Swapping side chains in a nanobody against a PepSY domain protein

The nanobody covers one face of a helix, and the strand beside it, on a PepSY domain-containing protein from Betaproteobacteria. This surface mixes small nonpolar side chains with polar and charged ones.

Target sequence: MKIATLLAITTLAASSFSMADNYYCATHPKSEWLAGSVAHTKIVAMGYKVKEFKESGNCYKIEGWNKEGQKVDVYFDPKTLDLVKSKLDD

Starting nanobody: QVQLVETGGGLVQPGGSLRLSCTASGFTSSNDFMNWVRQAPGKGLEWLSGIEVKSGTTYYVDSVKGRFTISRDNAKNTLYLQMNSLQPDDTAVYFCARLRYYDDSYYNYRLYWGQGTQVTVSS

All structures and binding outcomes here are computed; none is measured. Numbering runs sequentially along each chain, not by an antibody scheme. Every swap is in the binder, and each mutant is compared with the reference, the best design so far.

1. F33 in CDR1 rests against target S37 and V38, binder E52 in CDR2 grazes target S37, and Y107 in CDR3 meets target K51. What do F33I, E52N and Y107W do together? Result: The mutant ranks far worse. It has no reliable predicted placement, and the blame cannot be assigned to any one swap.

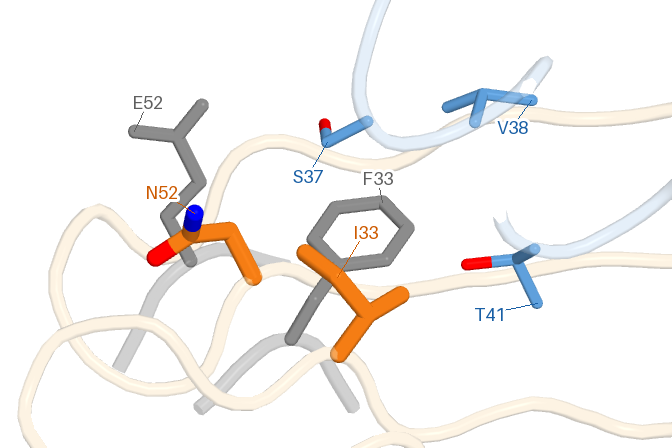
F33I and E52N near target S37, V38 and T41, with old side chains gray, new ones orange and target residues blue. Only one of the repeated predictions is pictured each time, with dashes for its possible hydrogen bonds; the text goes by what most predictions agree on, which may be fewer bonds.

2. L111 in CDR3 touches V44 on the target helix. How does L111M fare? Result: It ranks better and becomes the reference. M111 reaches target T41 as well as V44, perhaps because its flexible chain follows the helix more closely. Other contacts shift too: framework L45 meets target A45, while binder Y107 leaves target K51.

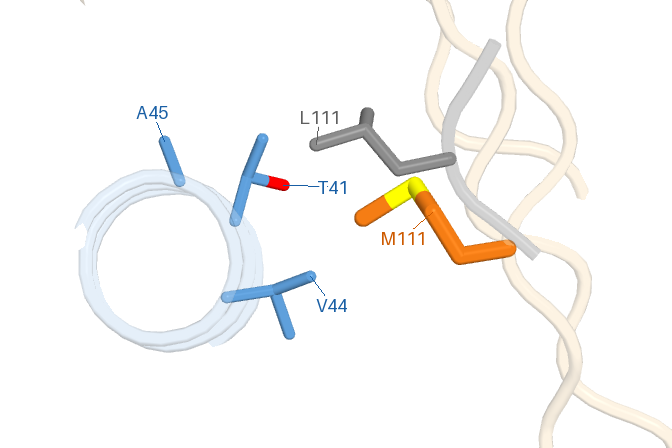
L111M beside target T41, V44 and A45.

3. N35 in CDR1 sits against target T41. What follows from N35R? Result: The design ranks far worse. No dependable binding arrangement emerges, possibly because the long, charged arginine lacks room.

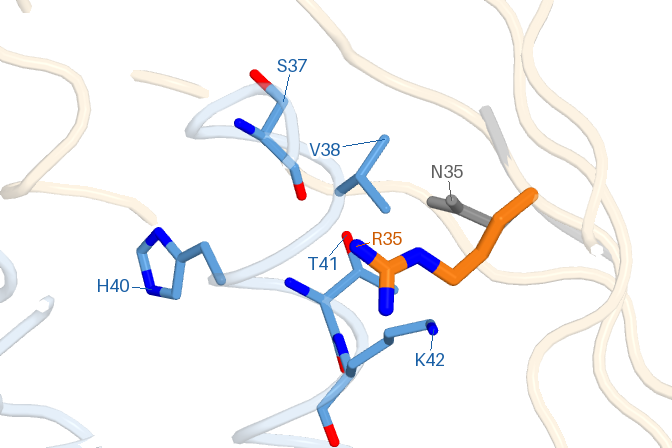
N35R, laid onto the earlier design's pose, with target S37, V38, H40, T41 and K42.

4. In CDR3, L99 touches target H40, Y107 target E52, and M111 target T41 and V44. What about L99I, Y107S and M111I together? Result: The ranking is about level, and the reference stays. I99 adds target T41, I111 loses it, and S107 hydrogen-bonds to the backbone of target K51. Gains and losses may cancel.

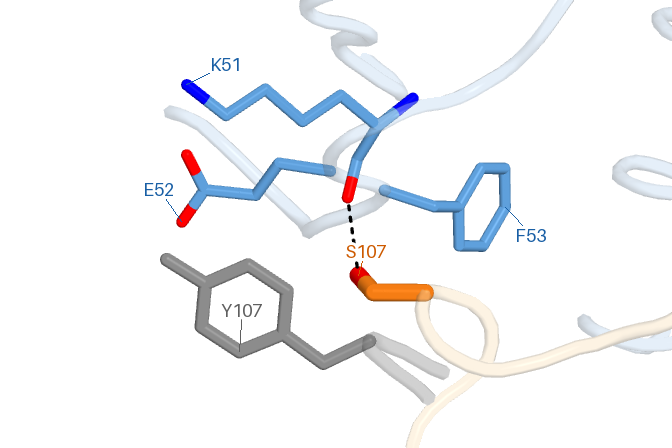
Y107S beside target K51, E52 and F53.

5. Y109 in CDR3 lies against target H40 and V50, hydrogen-bonding to the latter's backbone. What does Y109F do? Result: This mutant ranks better and takes over as reference. F109 gives up the hydrogen bond, keeps both neighbors and adds target K51. The site seems to value the ring more than the hydroxyl, which is costly to strip of water.

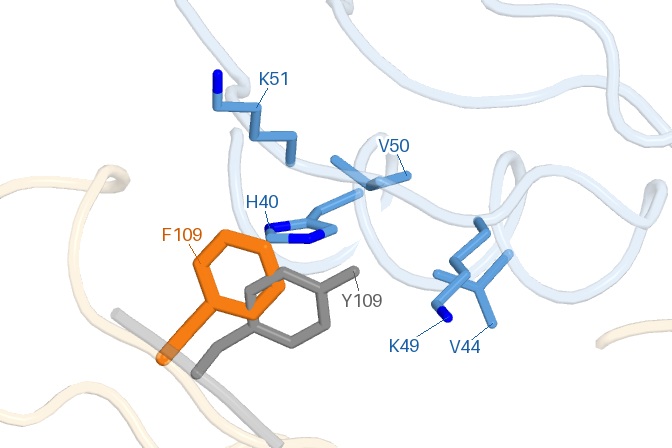
Y109F among target H40, V44, K49, V50 and K51.

6. Binder Y107 now contacts E52 and K54 on the target strand. How does Y107E compare? Result: It ranks about the same and is not kept. E107 touches target K54 but lies near the negative target E52, so attraction and repulsion may offset each other.

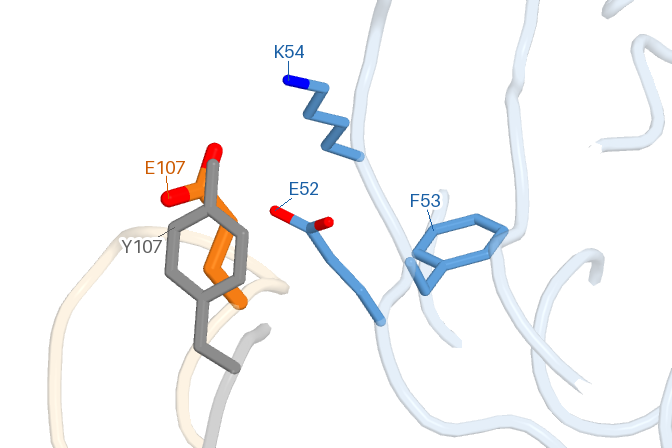
Y107E beside target E52, F53 and K54.

7. In CDR3, Y106 touches target G36 and F53, while Y102 and R110 make no lasting target contact. What comes of Y102D, Y106F and R110D? Result: Little changes in rank, and the reference stands. F106 retains only target F53. Neither aspartate engages the target steadily, which may explain why the charges are tolerated.

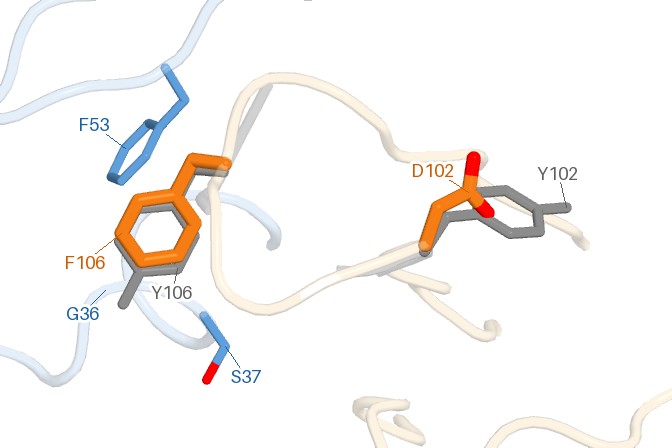
Y106F and Y102D with target G36, S37 and F53.

8. The ring of binder F33 covers target S37 and V38. What happens with F33Q? Result: The swap ranks far worse. The nanobody cannot be placed with confidence, suggesting that a polar amide is a poor substitute for a ring on this patch.

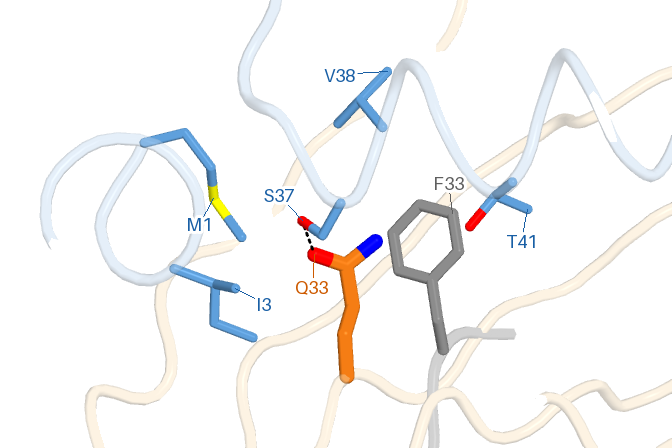
F33Q with target M1, I3, S37, V38 and T41.

9. Binder F109 spans target H40, V50 and K51. Where does F109V land? Result: It ranks worse than the reference. V109 reaches only target H40, and binder Y101 loses its hold on that histidine. Valine is probably too short to bridge helix and strand.

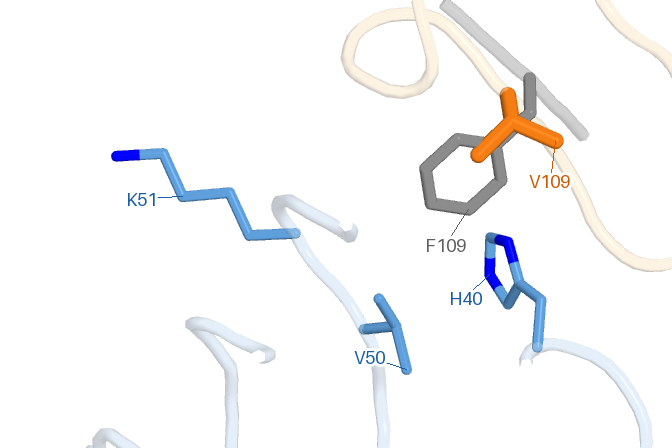
F109V beside target H40, V50 and K51.

10. Y101 in CDR3 leans on target H40 and hydrogen-bonds to it. What is the effect of Y101R? Result: The rank is essentially unchanged, and tyrosine stays. R101 has no persistent target contact, while binder L99 picks up target S37. The tyrosine's contacts appear dispensable.

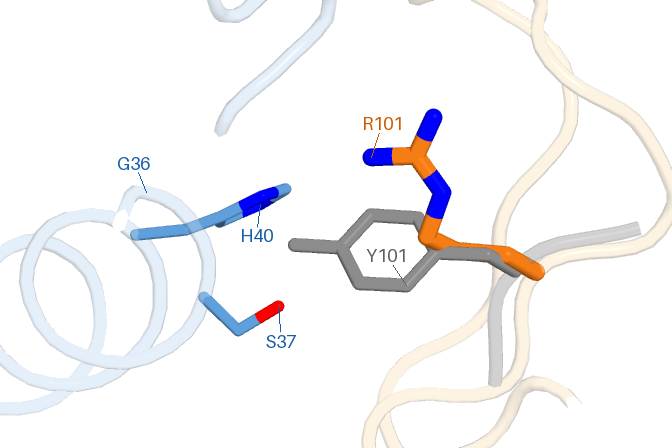
Y101R near target G36, S37 and H40.

11. Binder L99 rests on target H40. How does L99Y turn out? Result: This design ranks far worse. Its position on the target is uncertain; a rigid ring may be too bulky so close to the helix.

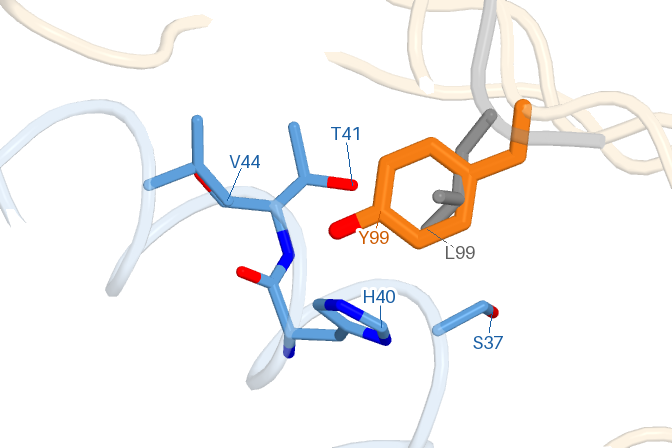
L99Y, laid onto the earlier design's pose, with target S37, H40, T41 and V44.

12. Binder N35 still touches target T41. What does N35Q, one methylene longer, bring? Result: It ranks far worse. No convincing complex is predicted. Taken with arginine, this suggests a limit on length even without a charge.

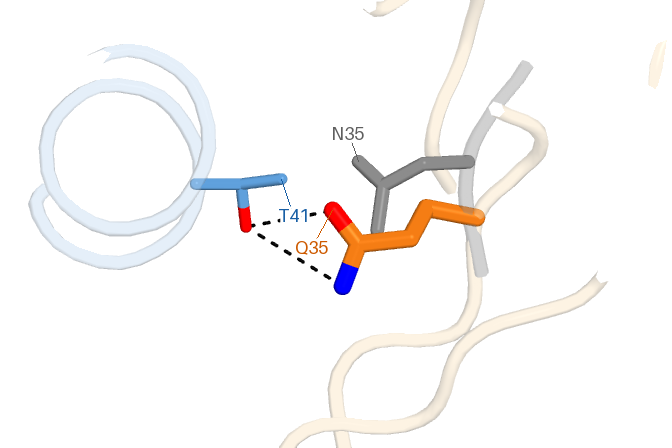
N35Q beside target T41.

13. What if L99W replaces the binder leucine that meets target H40? Result: The mutant ranks far worse. W99 trades that contact for packing and a hydrogen bond with target T41, to which binder N35 also bonds. These contacts do not explain so large a drop, though crowding would fit both aromatic swaps here.

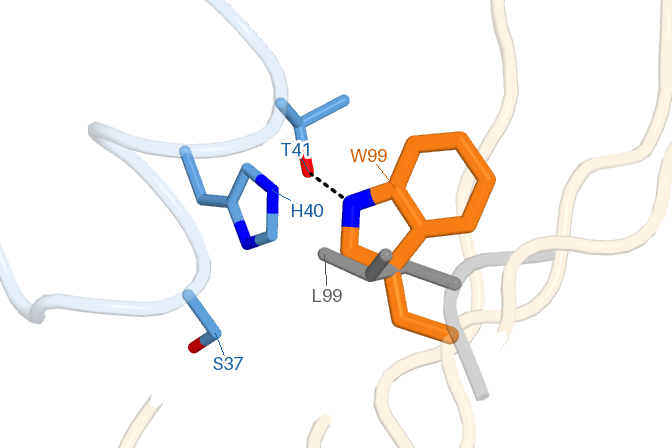
L99W near target S37, H40 and T41.

14. Binder N35 touches target T41, Y106 target G36 and F53, and Y107 target E52 and K54. How do N35T, Y106F and Y107E fare together? Result: The trio ranks better, and all three enter the reference. T35 stays against target T41, which gains contacts from binder F33 and L99 and a hydrogen bond from framework W47. F106 only brushes target F53, and E107 again sits by target E52 and K54. Closer packing around the compact threonine is a plausible cause, since the other swaps appear in level-ranking mutants, but N35T is not tested alone.

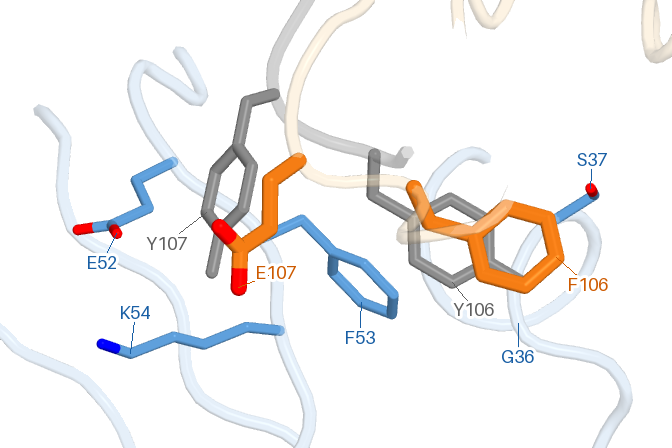
Y107E and Y106F with target G36, S37, E52, F53 and K54.

15. Binder F33 now contacts target S37, V38 and T41. What does F33Q do in this setting? Result: Once more it ranks far worse. No trustworthy placement is found, so the interface apparently still depends on nonpolar bulk here.

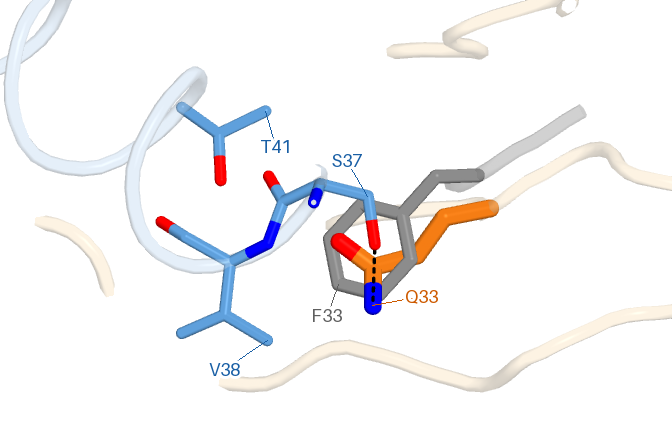
F33Q beside target S37, V38 and T41.

16. How does F33M compare, putting a flexible nonpolar chain where the ring meets target S37, V38 and T41? Result: Methionine ranks worse, so phenylalanine stays. M33 keeps target S37 and V38 but misses T41. Nonpolar character probably does part of the job, with the broad ring supplying the rest.

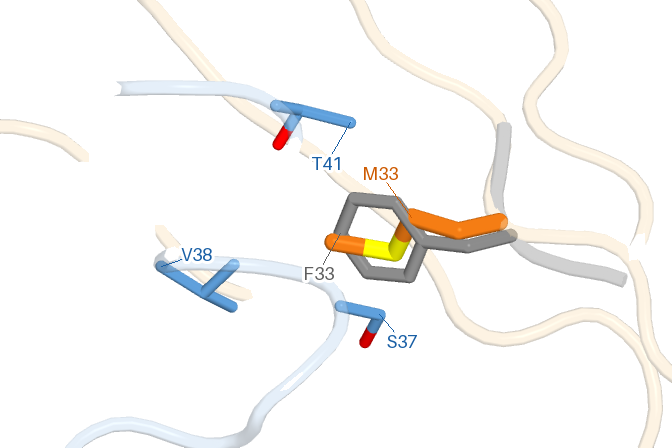
F33M beside target S37, V38 and T41.

The best design overall is mutant 14, which carries N35T, Y106F, Y107E, Y109F and L111M. It ranks far better than the start, and its interface is predicted with confidence.

Final nanobody: QVQLVETGGGLVQPGGSLRLSCTASGFTSSNDFMTWVRQAPGKGLEWLSGIEVKSGTTYYVDSVKGRFTISRDNAKNTLYLQMNSLQPDDTAVYFCARLRYYDDSFENFRMYWGQGTQVTVSS

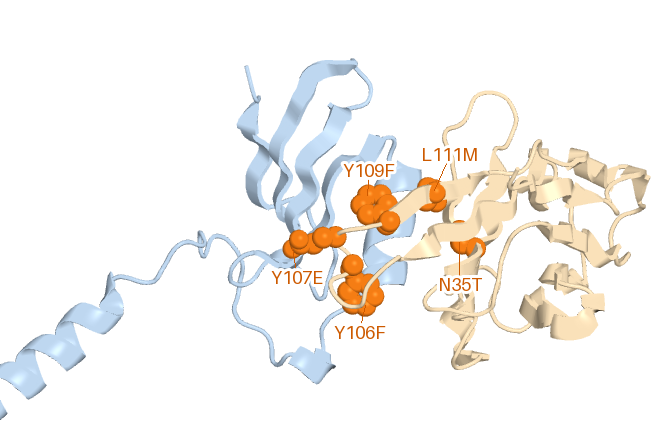
The whole final complex, with the target pale blue, the binder pale orange and side chains that differ from the start as orange spheres.

The predictions favor a close, largely nonpolar fit around target T41. On the binder, that means phenylalanine at 33, a compact residue such as threonine at 35, an aliphatic side chain of leucine's size at 99, and methionine over leucine at 111. Phenylalanine at 109 links the target's helix and strand. Binder L45, W47, Y59 and W113 complete the modelled interface, though no swap tests them.

Binder positions 101, 102, 106, 107 and 110 appear more forgiving, and an added hydrogen bond does not by itself promise stronger predicted binding. The changes to avoid, by these predictions, are losing the ring at 33, especially to a polar side chain, lengthening 35, putting a large aromatic at 99, and shrinking 109.